# Antibody mutants against an anti-sigma factor antagonist

Let's begin with a tyrosine. It sat in a loop of our target, an anti-sigma factor antagonist from Petrotogaceae, with acidic residues nearby and a largely hydrophobic helical surface beyond. Facing it was an antibody Fv. None of these antibodies was made or assayed, so every structure and binding effect here was a prediction.

The target: MDFTVDFSEKDSYYLIKVEGEIDAYHSATFKQKVKEKFAEPKFTKFVIDMSAVSYIDSAGLGAVVSLLKEARNLNKELVLAGLQSQVRKIFEMTKLDKIVKIVDTVEEA

The starting antibody: VH: QVQLVQSGAEVKKPGSSVKVSCKASGGTFNIYDIHWVRQAPGQGLEWIGRIFPVVGTANYNQKFKGRATITADKSTSTAYMELSSLRSEDTAVYYCARFDSFEDDYLAYWGQGTLVTVSS VL: QIQLTQSPSSLSASVGDRVTITCSASSSSTSLYWYQQKPGKAPKAWIYYISNLVSGVPSRFSGSGSGTDYTLTISSLQPEDFATYYCQQEGSRTATFGGGTKVEIK

The predicted pose of the binder on its target:
């Protein structure tokens, strides 16, 4: 499966669309590409659309936490949207759902 | 910081099983993969498998599929690796390790190793 | 499963020598690491994401890579650098180590 990270600008936030698996193989690329976009000046809100993310493991979770810490240090808001049920369950079981904002759809961000 | 402390050395007969433990301290246990790696005397490092403790899912090097079982006990922050049907070529130091790049810097933590000797 | 071929398997060098160790992977990834191991000790992380030095690693060490070919270089070998070096690559749900390169005093 191809792993992709695509950035776009919306009316009031930046959208980052991720597709594929956020695992040890891809997590460095994922983290780097999102961190680069934190420098964008127009908005402080970043929504990561994870609706096409089929898998996450400890490396992927670590990347998300690293991004959340960086966003907070820069006074940016990070929101995860559209988690598939198996991915959402991992966030719930690790209690990361309690420290990162998760919404059902990008529209609700 | 994170420490991984393994069970002590073992001497085993061919055909038996061994179960090595790896207790983690100084961090959140269930969010990190725990890997098992062995090293036979004078040889290189060989990956056995890993476990993601929050889900309990393990993945193995195909060489060890059917003989290795990796488990975790979240209540004691301990991972286990059991190797069955032991042979003399299984004589090795067995390490547990955490390879995750959870922080911005890469952090790798290794247990002290457990010597397993298989002799008739 | 990912294959890593490391060469040479051993080398002899003198203090002050430039040493290059290579690692060839069956697939390209930024998740490529180097470990240093001394006899009787667990390996230590040395280089991560191809070229980043782990904190405390001397600047005489460097890592590089292009496509599936990766190198660890020691610009001027020191007595404490005599060790075995392993490359490692993480795949999806897996990890693989190279066969190791033993750097010995000449």
């Amino acid at each position: 499966m191809d792993f992709t990270v695509d950035f776009s600008e919306k009316d009031s936030y930046y959208l980052i669309k991720v597709e594929g698996e956020i695992d040890a193989y891809h997590s460095a690329t994922f983290k780097q590409k999102v961190k680069e976009k934190f420098a964008e000046p127009k908005f402080t809100k970043f929504v990561i659309d994870m609706s096409a993310v089929s898998y996450i493991d400890s490396a992927g979770l670590g990347a998300v936490v690293s991004l959340l810490k960086e966003a907070r240090n820069l006074n940016k808001e990070l929101v995860l949207a559209g988690l598939q049920s198996q991915v959402r369950k991992i966030f719930e079981m690790t209690k990361l759902d309690k420290i990162v904002k998760i919404v059902d759809t990008v529209e609700e961000a | 910081q994170v420490q991984l402390v393994q069970s002590g050395a073992e001497v085993k007969k061919p055909g038996s099983s061994v179960k090595v433990s790896c207790k983690a301290s100084g961090g959140t246990f269930n969010i990190y993969d725990i890997h098992w790696v062995r090293q036979a005397p004078g040889q290189g490092l060989e990956w056995i498998g890993r476990i993601f403790p929050v889900v309990g899912t393990a993945n193995y090097n195909q060489k060890f599929k059917g003989r290795a079982t990796i488990t975790a006990d979240k209540s004691t922050s301990t991972a286990y690796m059991e190797l069955s049907s032991l042979r003399s070529e299984d004589t090795a130091v067995y390490y547990c390790a955490r390879f995750d790049s959870f922080e911005d810097d890469y952090l790798a933590y290794w247990g002290q190793g457990t010597l397993v000797t298989v002799s008739s | 499963q990912i294959q890593l071929t490391q060469s040479p398997s051993s080398l002899s060098a003198s203090v002050g020598d430039r040493v290059t160790i290579t690692c060839s992977a069956s697939s390209s990834s930024t998740s490529l690491y180097w470990y240093q191991q001394k006899p009787g000790k667990a390996p230590k992380a040395w280089i991560y994401y191809i070229s980043n030095l782990v904190s405390g690693v001397p600047s005489r060490f460097s890592g590089s890579g292009s496509g599936t070919d990766y190198t660890l270089t020691i610009s001027s070998l020191q007595p404490e650098d005599f060790a075995t070096y392993y490359c490692q690559q993480e795949g999806s749900r897996t990890a693989t180590f190279g066969g190791g390169t033993k750097v010995e005093i000449k």

I'll label antibody residues HC or LC, for heavy or light chain, numbered sequentially along each; unlabelled residues are the target's. The light chain initially met our tyrosine, Y25, along with E21, D23 and A24, while the heavy chain covered S58, L61, V65 and I90. Each mutant was built on the best design so far, which I'll call the template.

## 1. LC Y49L and LC R93G

With LC Y49L and LC R93G, predicted binding went down sharply. LC Y49 had rested on A28, while LC R93, in CDR-L3, had formed a salt bridge with E21 and leaned on Y55. Glycine could replace neither arginine contact, but the mutant had no reliable pose to inspect.

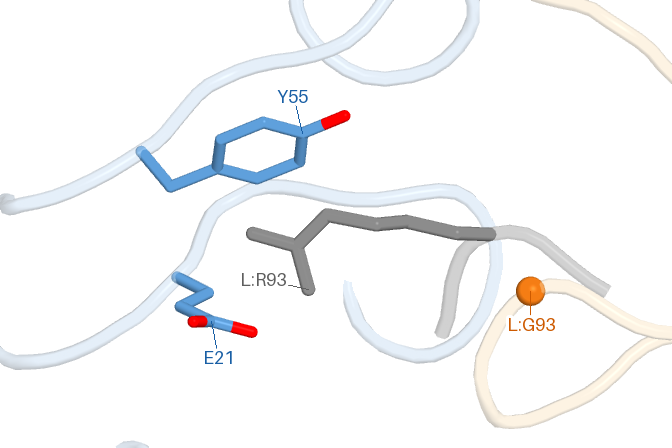
LC R93G near E21 and Y55, with the old side chain gray, the new residue orange and target residues blue. Here and below, any dashes link polar atoms that lie close in one sampled model; the text counts only contacts that most of the models share.

## 2. HC F102V and HC D105Y

It seemed that HC F102V with HC D105Y, both in CDR-H3, left predicted affinity higher. The valine kept G62 and V65 but gave up L61. The tyrosine settled against A24 and A59, where aspartate had made no lasting contact. Covering those small nonpolar residues may have outweighed a lost hydrogen bond from HC D104 to S66. This became the template.

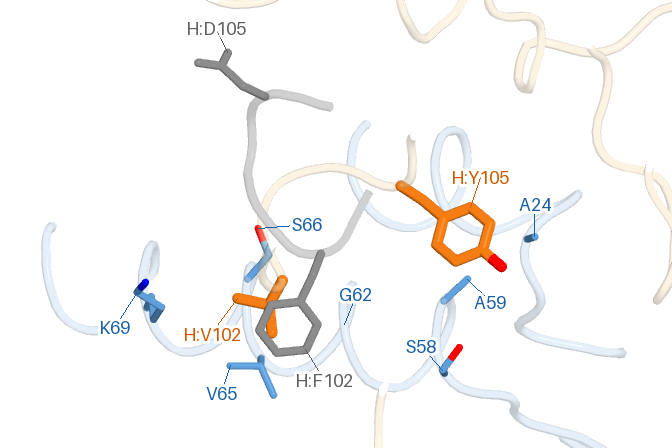
HC F102V and HC D105Y with A24, A59, G62 and V65.

## 3. HC F52S and LC R93D

The change: HC F52S and LC R93D. The predicted hold: far looser. HC F52, in CDR-H2, had lain across D57, S58, L61 and I90. Removing that ring and putting an acid opposite E21 could each have hurt, though no dependable complex emerged.

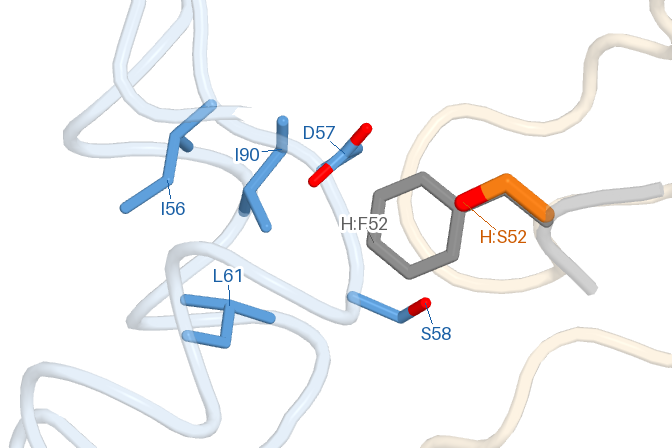
HC F52S overlaid on the template's pose, near D57, S58, L61 and I90.

## 4. HC V102H and LC S92H

With HC V102H and LC S92H, predicted binding stayed roughly put. HC H102 lost the valine's packing, merely grazing G62 and K69. LC H92 hydrogen-bonded to D23 and pressed against Y25, both of which serine had only brushed. Gain and loss perhaps cancelled, and the template stood.

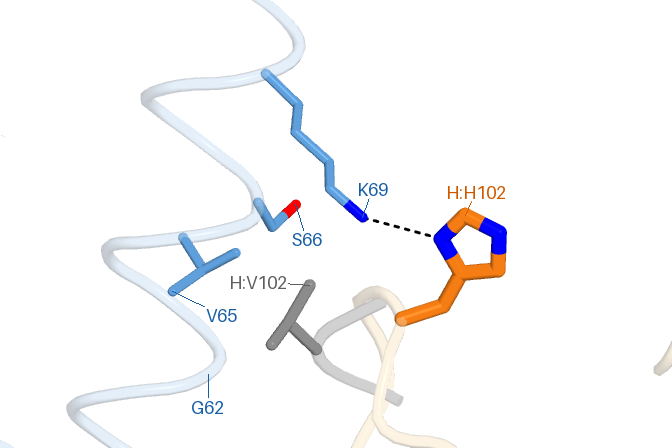
HC V102H beside G62, V65, S66 and K69.

## 5. HC R50H and HC E103Y

HC R50H with HC E103Y appeared to leave computed affinity much lower. HC R50 had hydrogen-bonded to Y55 and paired with D57; HC E103 had paired with K69 and made a backbone hydrogen bond to K31. Neither replacement kept a steady contact, so losing two complementary charges was a plausible cause.

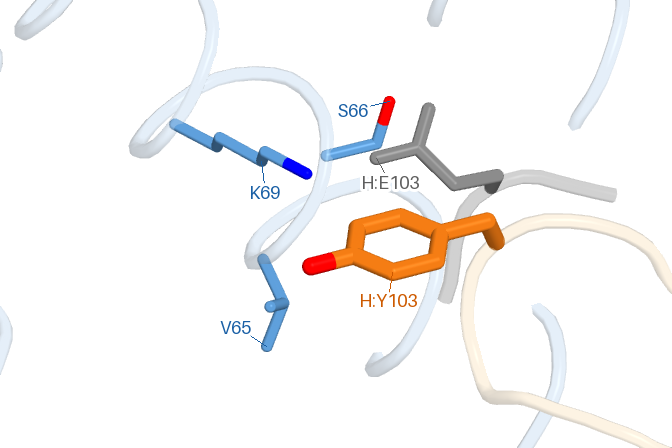
HC E103Y near V65, S66 and K69.

## 6. LC S92Y and LC R93I

The change: LC S92Y and LC R93I. The modelled grip: much weaker, with no trustworthy pose. The serine had contributed little contact, though tyrosine might have crowded its loop. Isoleucine, meanwhile, had no charge to offer E21.

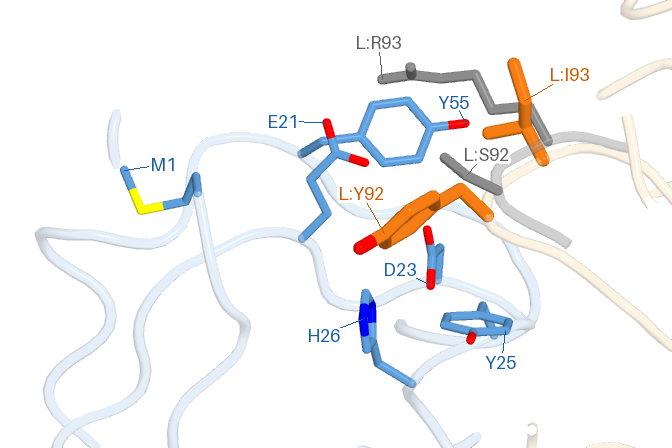
LC S92Y and LC R93I overlaid on the template's pose, near E21, D23, Y25 and Y55.

## 7. HC D33S and HC E103W

With HC D33S and HC E103W, predicted binding fell steeply, and the antibody's placement became uncertain. HC D33, in CDR-H1, had hydrogen-bonded to S58 despite sitting near the like-charged D57. Serine may have been too short for that role, and tryptophan could not keep the K69 salt bridge.

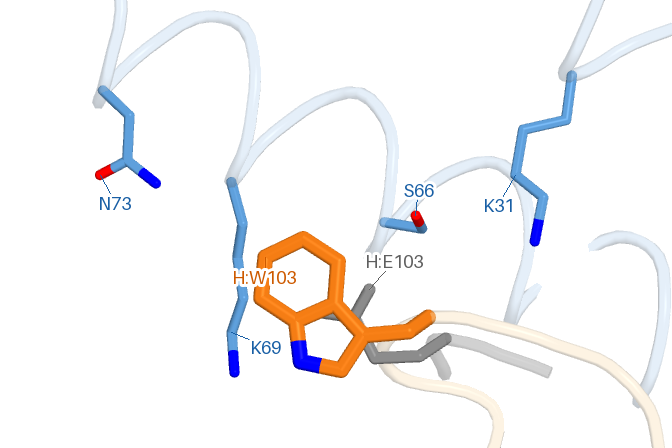
HC E103W with K31, S66, K69 and N73.

## 8. HC E103D and LC Y49P

It seemed that HC E103D with LC Y49P left predicted affinity lower. The shorter acid kept both K31 and K69. Proline, in CDR-L2, lost the tyrosine's contacts with A28 and K31, and LC S31 lost its hydrogen bond to the A24 backbone. That made proline the likelier cause.

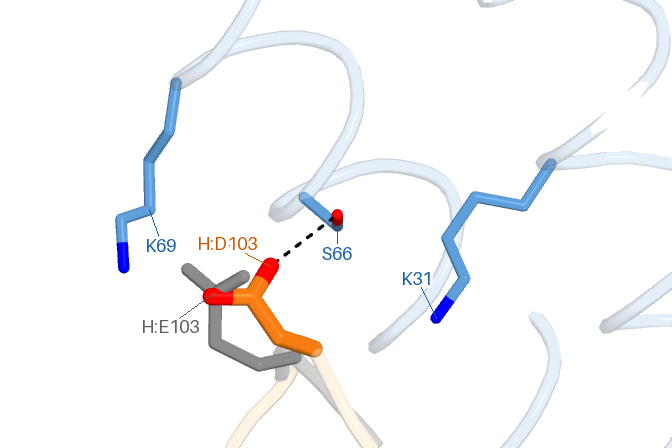
HC E103D beside K31, S66 and K69.

## 9. HC D33S and LC G91A

The change: HC D33S and LC G91A. The expected hold: far looser, without a convincing pose. Again the bonds to S58 were at stake. But LC G91 had skimmed Y25, and even alanine might have strained a loop that relied on glycine's flexibility.

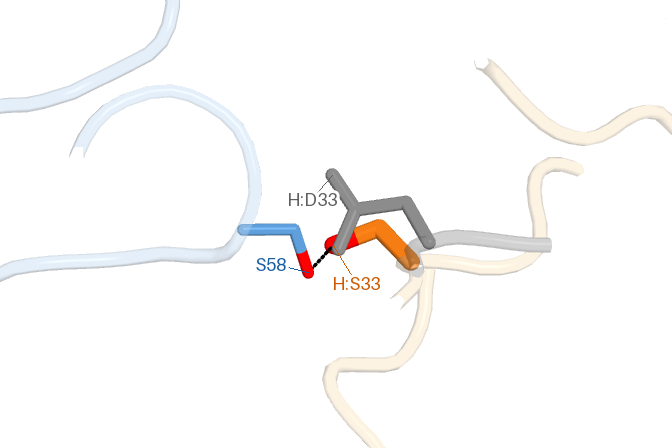
HC D33S next to S58.

## 10. LC G91I and LC R93Y

With LC G91I and LC R93Y, computed binding dropped heavily, and no clear arrangement emerged. Isoleucine put a branched side chain where glycine had brushed Y25. Tyrosine might still have met Y55, but could not supply arginine's charge to E21.

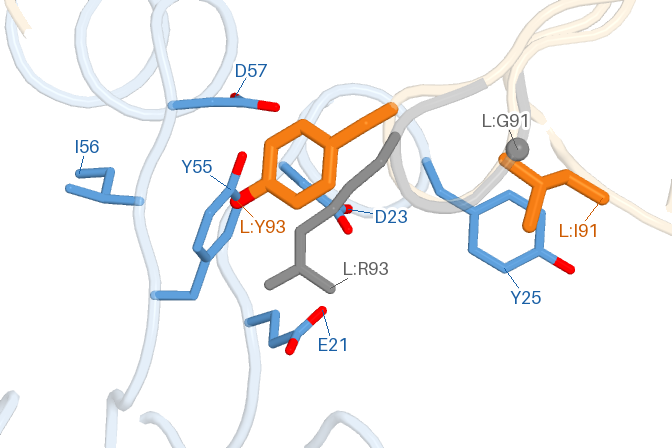
LC G91I and LC R93Y overlaid on the template's pose, near E21, Y25 and Y55.

## 11. HC Y105L and LC Y49D

HC Y105L with LC Y49D appeared to leave modelled affinity far lower. One tyrosine had covered A24 and A59, the other A28 and K31. Broad rings may have suited these alanine-rich patches, although the mutant's pose was too uncertain to check.

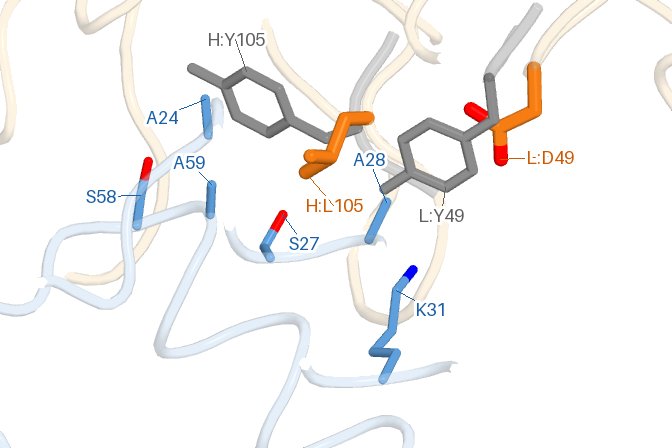
HC Y105L and LC Y49D with A24, A28, K31 and A59.

## 12. HC F29H and LC S92R

The change: HC F29H and LC S92R. The predicted hold: much tighter. LC R92 turned a glancing contact into a second salt bridge with E21. HC residue 29 had no steady contact before or after, yet nearby HC I31 now met S58, L61 and L96, suggesting that CDR-H1 had shifted. Some contacts went, including HC F52 against I90. Either mutation could have driven the gain, and both entered the template.

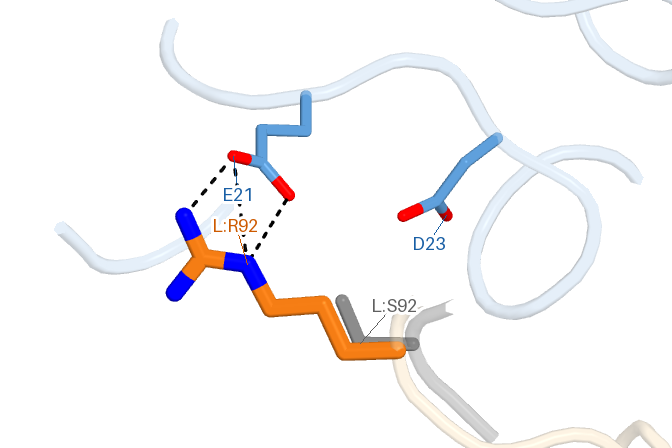
LC S92R beside E21 and D23.

## 13. HC N30G and HC V102L

With HC N30G and HC V102L, predicted binding went down markedly. Glycine lost the asparagine's faint touch on M93 and T94, while leucine reached G62 as well as V65. HC I31, however, came away from S58, L61 and L96, which probably mattered more.

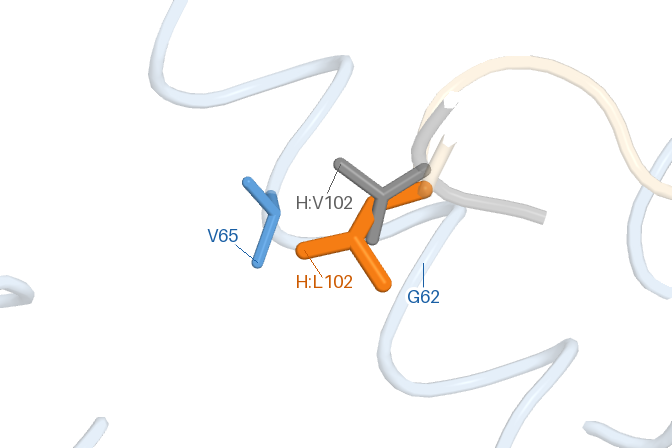
HC V102L with G62 and V65.

## 14. HC V102W and HC Y105F

It seemed that HC V102W with HC Y105F left computed affinity much lower. Tryptophan added G62 to the V65 contact, and phenylalanine lay against S27 and A59, whereas this template's tyrosine had only grazed K31 and S66. Yet HC I31 again lost its packing; perhaps extra bulk in CDR-H3 had displaced it.

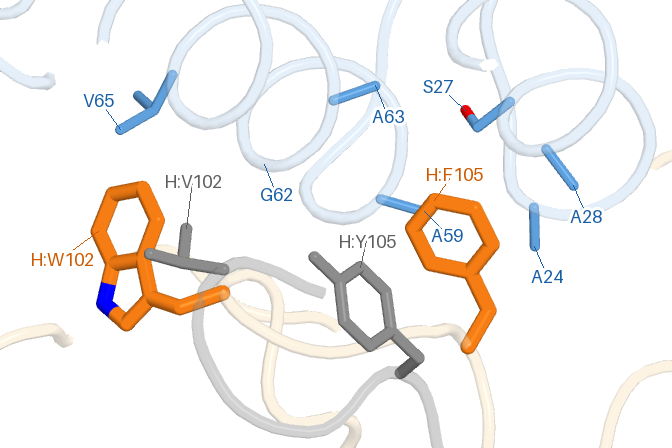
HC V102W and HC Y105F near S27, A59, G62 and V65.

## 15. HC S101L and LC G91L

The change: HC S101L and LC G91L. The modelled hold: far looser. HC S101 had hydrogen-bonded to the S58 backbone and nestled against A59; leucine simply rested on S58, which HC I31 no longer reached. LC L91 pressed more fully on Y25. One or both positions may have needed a small residue.

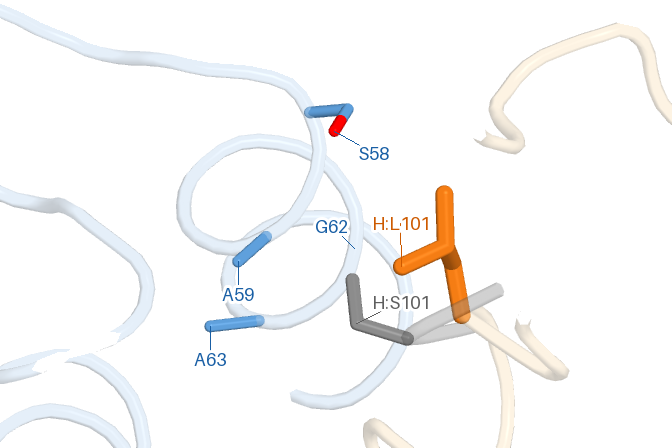
HC S101L beside S58, A59, G62 and A63.

## 16. HC F99D and HC D104G

With HC F99D and HC D104G, predicted binding went up. HC residue 99 traded a light touch on A59 for one on S58, and HC residue 104, previously unengaged, brushed K31. Those contacts explained little. HC S101 lost its bond to S58, but HC V102 and HC E103 gained backbone hydrogen bonds to K31, so CDR-H3 may have settled differently. Both mutations were kept.

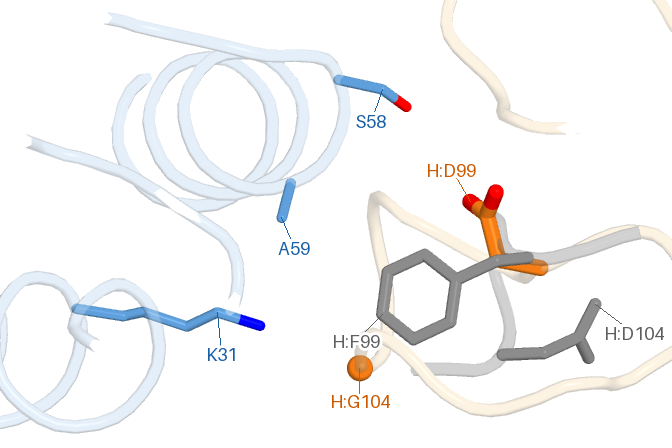
HC F99D and HC D104G with K31, S58 and A59.

## What the target wanted

The best design was mutant 16, predicted to bind far better than the start, with a confidently modelled interface. It carried HC F29H, HC F99D, HC F102V, HC D104G, HC D105Y and LC S92R.

Its sequence: VH: QVQLVQSGAEVKKPGSSVKVSCKASGGTHNIYDIHWVRQAPGQGLEWIGRIFPVVGTANYNQKFKGRATITADKSTSTAYMELSSLRSEDTAVYYCARDDSVEGYYLAYWGQGTLVTVSS VL: QIQLTQSPSSLSASVGDRVTITCSASSSSTSLYWYQQKPGKAPKAWIYYISNLVSGVPSRFSGSGSGTDYTLTISSLQPEDFATYYCQQEGRRTATFGGGTKVEIK

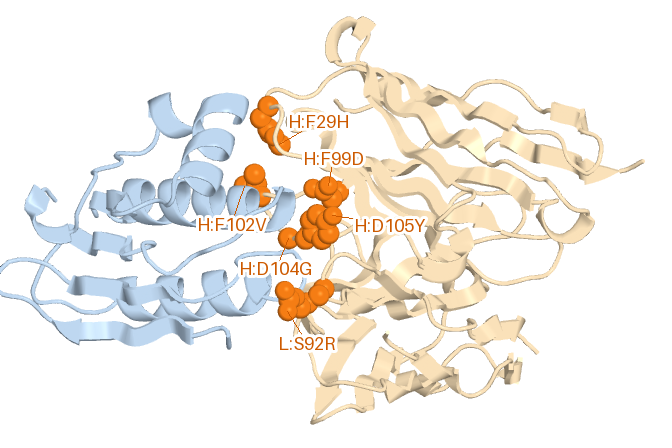
The final complex, target pale blue and antibody pale orange, with side chains that differ from the start as orange spheres.

So what did the predictions favor? Mutations came in pairs, so these lessons remain inferences. At E21, they favored positive charge, from LC R92 and LC R93. Around Y25, small polar residues, LC S28 to LC S31, supplied hydrogen bonds and packing. The helical surface took hydrophobic side chains: HC I31, HC F52, HC V54, HC V55 and a compact HC V102. Tyrosines, HC Y105 and LC Y49, covered the alanines, while CDR-H3 made backbone hydrogen bonds to K31.

The predictions argued against replacing LC R93, removing those aromatic rings, or enlarging LC G91 or HC S101. They also favored keeping an acid at HC 103 and leaving HC D33 and HC R50 alone, although those two were not among the final contacts. Above all, they disfavored extra local packing that came at the expense of HC I31.